Q: What surface does this antibody Fv cover on its target, a putative nucleic acid-binding protein from Prosthecobacter?

Target: MTVVVDINVLLDVFQRREPYYAASAAVLNQIMNGRMVGICPAHGLTTLFYLARRHGTQVDAEAVIDRVLEYFEVVSLDKSEWERARSLPMDDFEDAAIAVTAEKSGALFIVTRNEGDFVSSPVPAVSPASFLSRMS

Starting Fv: VH: QVQLVQSGAEVKKPGASVKVSCKASGYTDDVPRIHWVRQAPGQRLEWMGWININSGKIKYSQKFQGRVTITRDTSASTAYMELSSLRSEDTAVYYCAGGEPDLTKPLGLSYWGQGTLVTVSS VL: DIQMTQSPSTLSASVGDRVTITCRASQSVSTYLAWYQQKPGKAPKLLIYDASSLQSGVPSRFSGSGSGTEFTLTISSLQPDDFATYYCQQQRGYPYTFGQGTKVEIK

Computed backbone of the complex, before any changes:
Amino acid sequence: MTVVVDINVLLDVFQRREPYYAASAAVLNQIMNGRMVGICPAHGLTTLFYLARRHGTQVDAEAVIDRVLEYFEVVSLDKSEWERARSLPMDDFEDAAIAVTAEKSGALFIVTRNEGDFVSSPVPAVSPASFLSRMS
Amino acid sequence: QVQLVQSGAEVKKPGASVKVSCKASGYTDDVPRIHWVRQAPGQRLEWMGWININSGKIKYSQKFQGRVTITRDTSASTAYMELSSLRSEDTAVYYCAGGEPDLTKPLGLSYWGQGTLVTVSS
Amino acid sequence: DIQMTQSPSTLSASVGDRVTITCRASQSVSTYLAWYQQKPGKAPKLLIYDASSLQSGVPSRFSGSGSGTEFTLTISSLQPDDFATYYCQQQRGYPYTFGQGTKVEIK
């Protein structure tokens, strides 16, 4: 099984963001234990570093990136795939790029706390809690 | 409680192969990566590679790539390390080791097997 | 490969002494450093992970510090059980290399 994990779900775990930590950590543990394949969109790595650095130290942000690179597949888009992202009926361009990344990767879901932002996505979005319910 | 239990000591001749097993128990859900580490008499510890028992993903130390084969039996929660074309320099204690089964407790080998002495002599 | 160099190679100390062991990496390993204790005929035992975090069940007299290329393991008051060989290991880059060890002996 392959999923795309949104940046805020990663931050929930690495910054221990309550009340979201437990569900987000359970999803990430399945990826780190090899039970499923986790995808991080390549364009999300710089945003992840920025957000981790904003609320931590340089060392903290570097550690988050290193953990993601160790356990996740990182997927980039070529020009035609970026053009497809611009053609999707989605308001947020970054979310459209996540959706194309998920589509390209054959991902079953996009795991995110912001499901509503993905209502027009070709790949369905689910919260960490909803994802865990489907897997039980 | 987590336990890693290894197969018994082996005596081999140069040019032979050896296969050491490592059975994991006491992990609640999934077994994390199982690492293989060896120690020749009086020498430092030497990392050989790891396997993820669930996915079968492997990382080898380049020094051993081509001579070491790490495998698993997921249903038995067991990892195997096979070293081929044995030389006297391969005489060592071979350990398996694993980390905590928690993503947020990242590095360090918390659990170790008892070690398997492999002696290579003519 | 990232080379890990420990100093001293051997250390003689008495019960109650403060013991300091250093580990130097040939390039930055950030905080991805672990310390192990090993007694003859036994598997290594994890003491410290992430450079400074104490493993569960390890006495509080053990502490670790450092980041980047320089790391220290400290035993605040040496006990009879602490006479052993100590190894650092980096997990920043493959292969995950160990230091050559520091043997702590009774004076």

A: A mostly helical patch mixing hydrophobic and charged side chains. All structures and binding changes here are computed, not measured in a lab. Numbering runs sequentially along each chain.

Q: Is heavy-chain Asn54Tyr with Leu103Phe positive, negative or null for affinity?

A: Positive, by prediction, so this becomes the template, the design that further swaps build on. Leu103 touches target Leu28 and Met32; the larger ring also reaches Phe14, Tyr71 and Phe72, probably filling a hydrophobic pocket better. Position 54 trades a hydrogen bond to target Asn33's backbone for packing against Gly34 and Arg35. Either swap could be responsible.

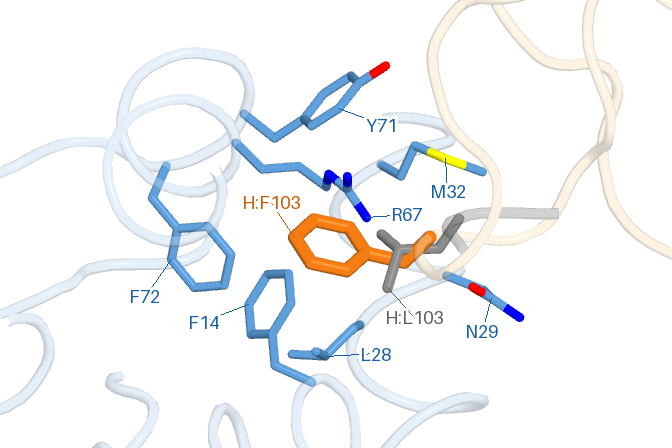
Heavy-chain Leu103Phe, old side chain gray and new orange, with target residues including Phe14, Tyr71 and Phe72 in blue. Throughout, dashed lines are the polar contacts of just the one model drawn; the description keeps to bonds found in a majority of the models.

Q: Do heavy-chain Asp30Ser and Ser55Thr with light-chain Arg92Pro compromise recognition?

A: Yes, predicted recognition suffers. Two salt bridges disappear, from Asp30 to target Arg35 and from Arg92 to target Asp66, along with neighbouring hydrogen bonds. Losing these charge pairs probably matters more than changing Ser55, which only grazes the target.

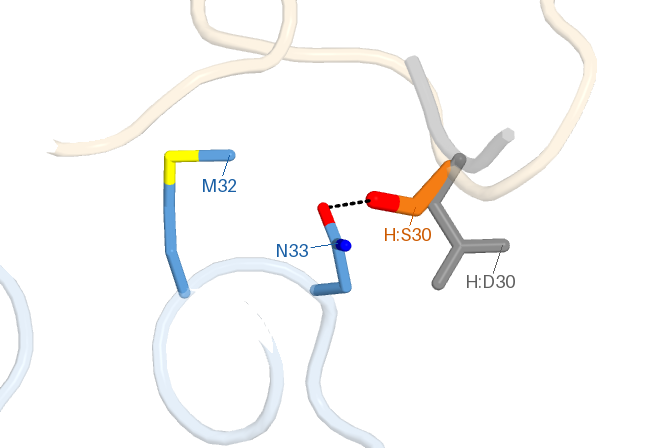
Heavy-chain Asp30Ser near target Met32 and Asn33, with the old binder laid onto the new pose.

Q: With heavy-chain Ser55Thr, Pro101Ser and Phe103Arg, does the variant hold on as well?

A: No, it is expected to hold on far less well. No reliable binding arrangement emerges, but putting charged arginine into the hydrophobic pocket is a plausible cause.

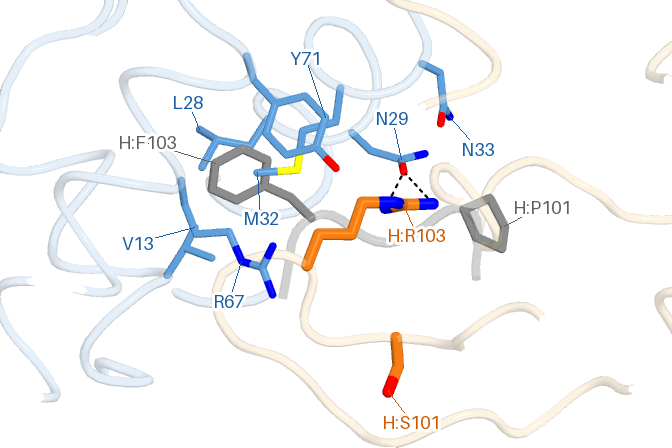
Heavy-chain Phe103Arg and Pro101Ser with target Leu28, Met32 and Tyr71.

Q: If heavy-chain Tyr54Asp and Phe103Asn are the only differences from the template, does binding stay the same?

A: No, modelled binding falls sharply, and the antibody's placement is uncertain. Two rings that rest against the target give way to small polar groups, presumably sacrificing that packing.

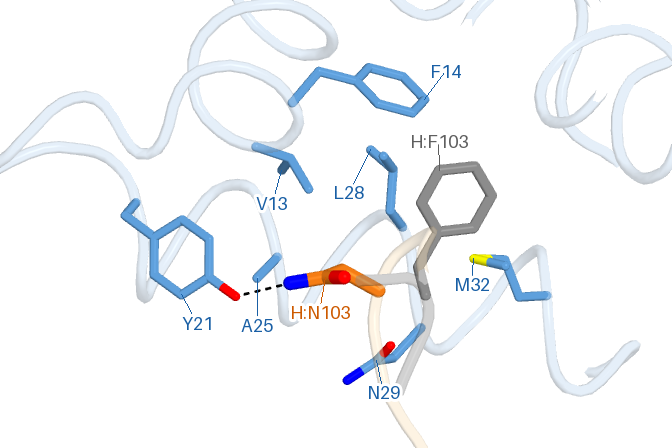
Heavy-chain Phe103Asn with target Phe14, Leu28 and Met32.

Q: Does heavy-chain Phe103Asn alone lose affinity?

A: Yes, predicted affinity drops steeply, again without a dependable structure. This swap is enough by itself, probably because a small amide cannot replace a ring among nonpolar side chains.

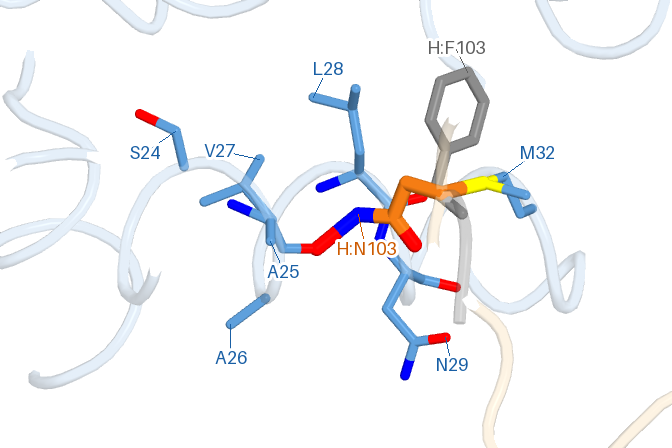
Heavy-chain Phe103Asn with target Ala25, Leu28 and Asn29.

Q: Suppose heavy-chain Pro101Tyr and Thr104Tyr are present with light-chain Arg92Tyr. Is this a poorer binder?

A: Yes, far poorer in the prediction, with no trustworthy contacts to inspect. Two bulky rings may crowd the loop around heavy-chain Phe103, and tyrosine cannot keep Arg92's salt bridge to target Asp66.

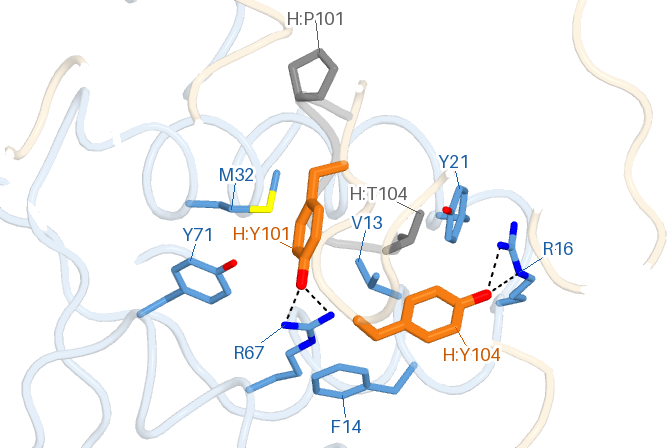
Heavy-chain Thr104Tyr and Pro101Tyr with target Val13, Met32 and Tyr71.

Q: How does heavy-chain Asp30Asn with Phe103Leu rate for affinity?

A: Strongly negative, as computed. Neutral Asn30 loses the salt bridge to target Arg35, while Leu103 stays in the pocket but loses target Arg67 and Phe72. Both losses may contribute.

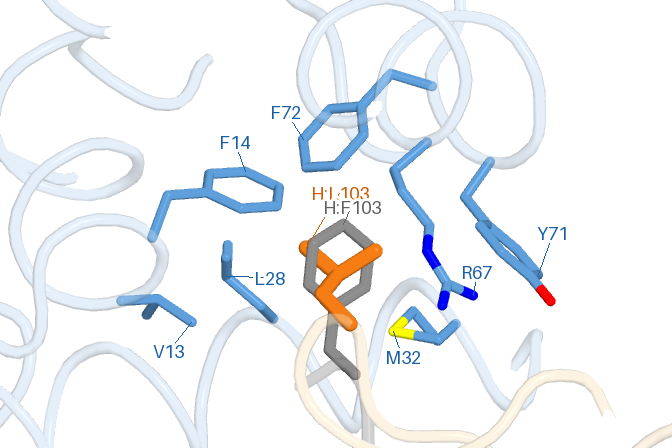
Heavy-chain Phe103Leu with target Phe14, Leu28 and Tyr71.

Q: Do heavy-chain Pro101Leu and Lys105Tyr compromise recognition?

A: No, predicted recognition improves, making this the template. Pro101 only skims the surface, whereas Leu101 lies against target Met32 and Tyr71, plausibly extending the hydrophobic contact. Tyr105 brushes target Arg67, where lysine has no steady partner. The salt bridge to target Arg35 also passes from heavy-chain Asp30 to Asp29.

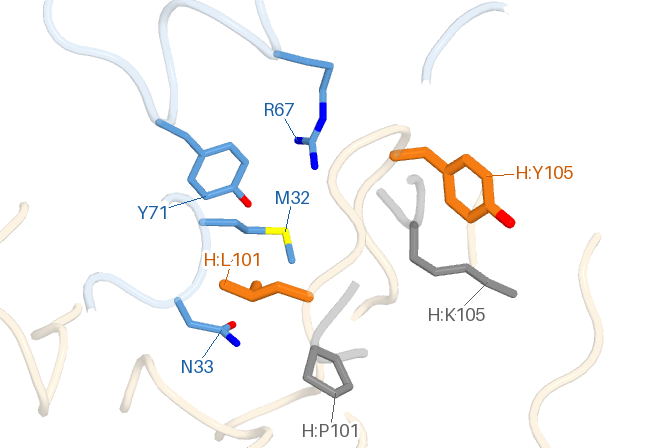
Heavy-chain Pro101Leu and Lys105Tyr with target Met32, Arg67 and Tyr71.

Q: Does the variant with heavy-chain Asp29Tyr, Ser55Ile and Leu101Phe still hold on as well?

A: No, its modelled hold is far weaker, and its position is unreliable. Removing the charge that pairs with target Arg35 may hurt, as may extra bulk beside target Gly34 and Met32.

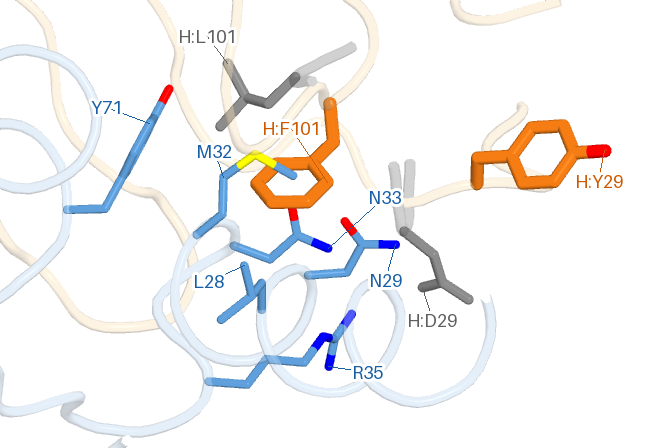
Heavy-chain Leu101Phe and Asp29Tyr, laid onto the earlier design's pose, near target Met32, Arg35 and Tyr71.

Q: With only heavy-chain Phe103Tyr and Tyr105Leu and light-chain Tyr32Phe changed, does binding remain the same?

A: No, it is predicted to decrease greatly. Tyr103 loses target Leu10, Phe14, Val68, Tyr71 and Phe72 and hydrogen-bonds to Ala25's backbone, suggesting that the pocket's depths reject a hydroxyl. Light-chain position 32 shifts from target Arg67 to Ala63, while heavy-chain position 105 remains marginal.

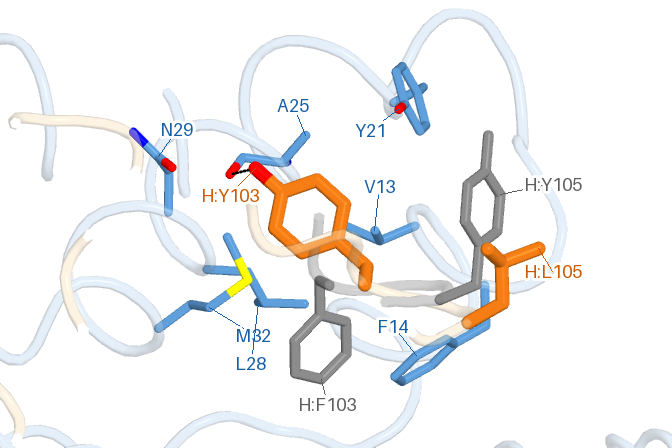
Heavy-chain Phe103Tyr and Tyr105Leu with target Ala25, Leu28 and Asn29.

Q: Does combining heavy-chain Arg33Gln and Phe103Ser with light-chain Tyr32Ala lose affinity?

A: Yes, a large loss is expected. Gln33 lacks the salt bridge to target Glu70, and Ala32 no longer reaches target Arg67. Ser103 hydrogen-bonds to target Asn29 but packs only against Leu28; new polar contacts apparently cannot offset these losses.

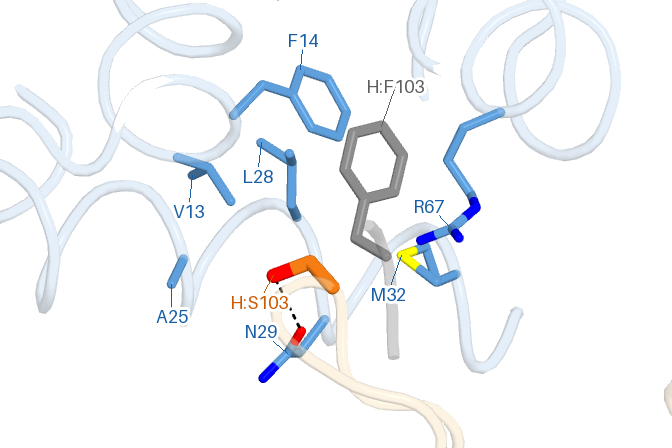
Heavy-chain Phe103Ser with target Leu28 and Asn29.

Q: Suppose heavy-chain Tyr54Trp and Leu101Val are present. Is the binder poorer?

A: No, it is predicted to be about as good, and the template stays. Trp54 still lies against target Arg35 without tyrosine's hydrogen bond, and Val101 keeps target Met32 but not Tyr71. The remaining packing seems sufficient.

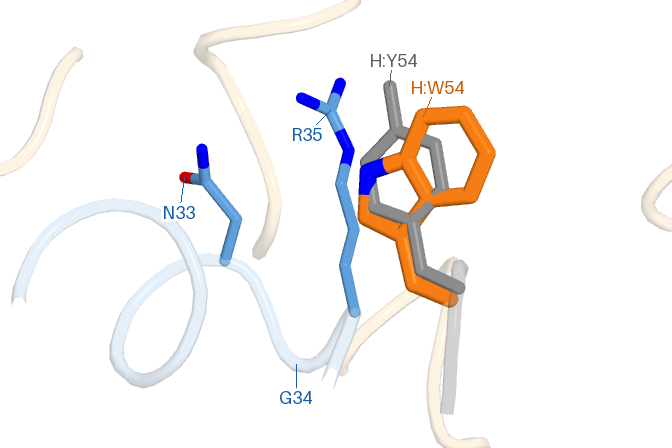
Heavy-chain Tyr54Trp with target Asn33, Gly34 and Arg35.

Q: Is heavy-chain Phe103Met positive, negative or null?

A: Positive for computed affinity, and it joins the template. Methionine gives up target Leu10, keeps the other pocket contacts and adds packing against Met32 and Arg67. Its flexible, nonpolar chain may follow the pocket's shape more closely.

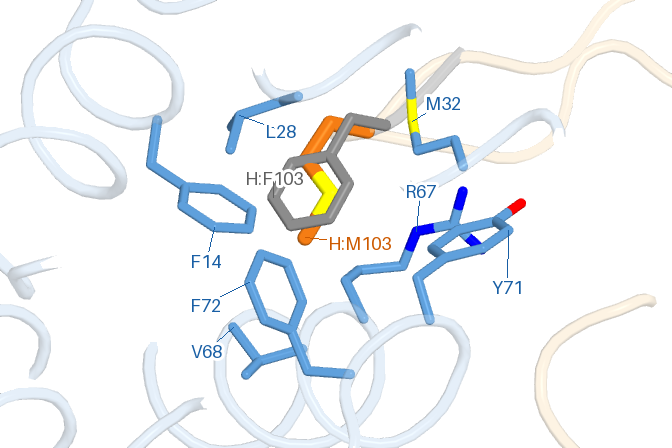
Heavy-chain Phe103Met with target Phe14, Met32 and Arg67.

Q: Do heavy-chain Thr28Glu and Met103Phe compromise recognition?

A: Yes, modelled recognition weakens. Neither residue at 28 makes steady contact, so the return to phenylalanine is the likelier cause. It regains target Leu10 but loses packing against Met32 and Arg67, and heavy-chain Leu101 slips off target Tyr71.

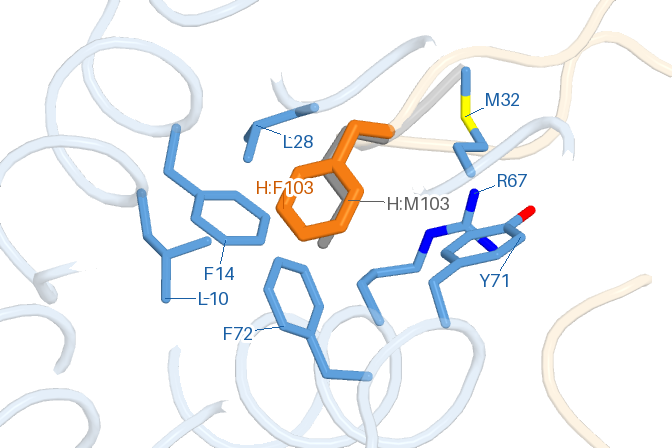
Heavy-chain Met103Phe with target Leu10, Met32 and Tyr71.

Q: With heavy-chain Arg33Ile and Ser55Tyr, does the variant hold on as before?

A: No, far less well, by prediction. Ile33 loses both the salt bridge to target Glu70 and contact with Tyr71. Tyr55 spreads from target Gly34 onto Asn33 and Arg35, but apparently does not compensate.

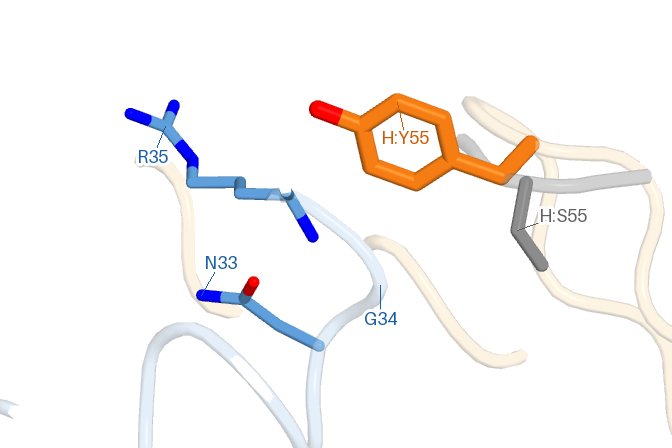
Heavy-chain Ser55Tyr with target Asn33, Gly34 and Arg35.

Q: If heavy-chain Tyr54Phe and Met103Phe and light-chain Ser30Tyr are the only differences, is binding unchanged?

A: No, predicted binding increases, and this becomes the template. Ser30 has no steady contact, whereas Tyr30 lies across target Val59, Glu62 and Ala63 and hydrogen-bonds to Asp66. That added surface probably explains the gain, though no variant isolates it. Phe54 keeps its packing against target Arg35 without the hydrogen bond, and Phe103 occupies the pocket.

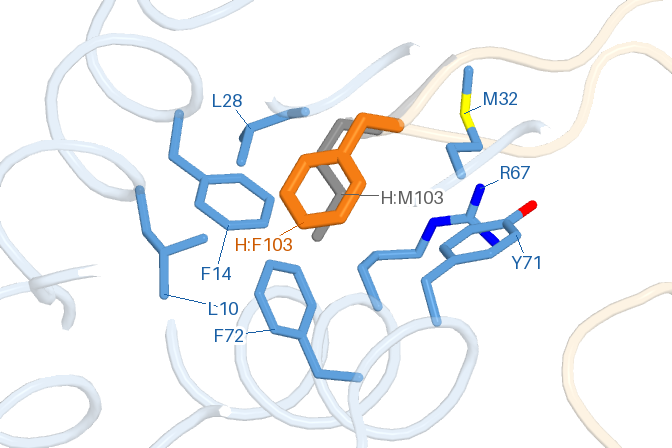
Heavy-chain Met103Phe with target Leu10, Phe14 and Phe72.

Q: Does the variant with heavy-chain Lys57Pro and Phe103His lose affinity?

A: Yes, computed affinity falls a long way. The more polar histidine leaves the pocket's aromatic residues for target Val13, Ala25 and Met32, hydrogen-bonding to Asn29. Pro57 loses only glancing contacts with target Glu70 and Glu73, though proline could also strain the backbone.

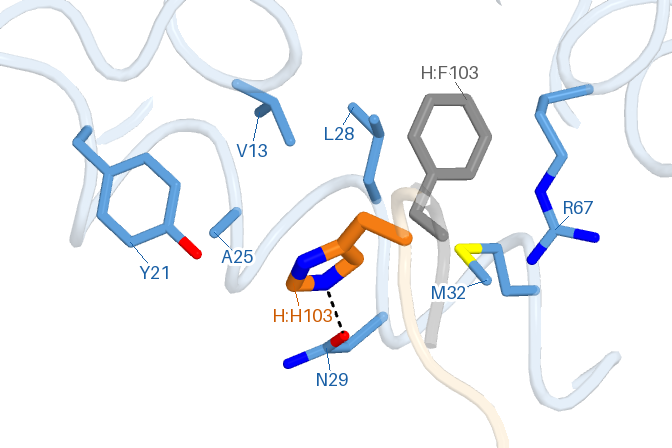
Heavy-chain Phe103His with target Ala25, Asn29 and Met32.

Q: Which design comes out best overall?

A: The one carrying heavy-chain Asn54Phe, Pro101Leu, Leu103Phe and Lys105Tyr with light-chain Ser30Tyr. It is predicted to bind far better than the start, with a confidently modelled interface.

Final Fv: VH: QVQLVQSGAEVKKPGASVKVSCKASGYTDDVPRIHWVRQAPGQRLEWMGWINIFSGKIKYSQKFQGRVTITRDTSASTAYMELSSLRSEDTAVYYCAGGELDFTYPLGLSYWGQGTLVTVSS VL: DIQMTQSPSTLSASVGDRVTITCRASQSVYTYLAWYQQKPGKAPKLLIYDASSLQSGVPSRFSGSGSGTEFTLTISSLQPDDFATYYCQQQRGYPYTFGQGTKVEIK

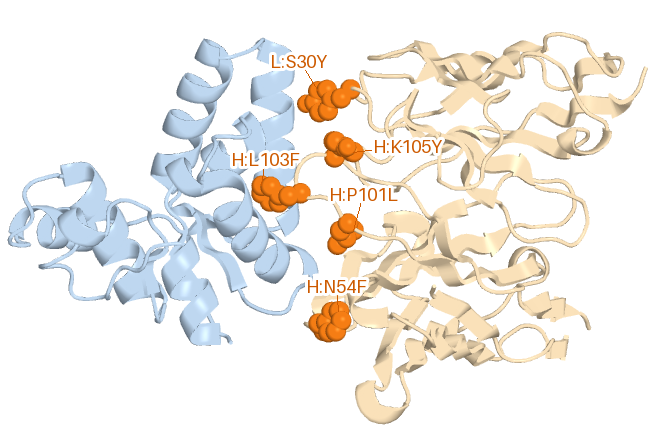
The final complex, target pale blue and binder pale orange, with side chains that differ from the start as orange spheres.

Q: What does this target want from a binder?

A: The predictions favor a large nonpolar side chain at heavy-chain 103, in the pocket lined by target Phe14, Leu28, Val68, Tyr71 and Phe72. Phenylalanine serves, and methionine does better in the direct comparison. Around it, they favor leucine or valine at heavy-chain 101, an aromatic ring at heavy-chain 54 and, probably, tyrosine at light-chain 30.

They also favor keeping three charge pairs: heavy-chain Asp29 or Asp30 with target Arg35, heavy-chain Arg33 with target Glu70, and light-chain Arg92 with target Asp66. Variants that remove these pairs fare worse, although always alongside other swaps. Most consistently, the predictions argue against polar or charged residues at heavy-chain 103, even tyrosine.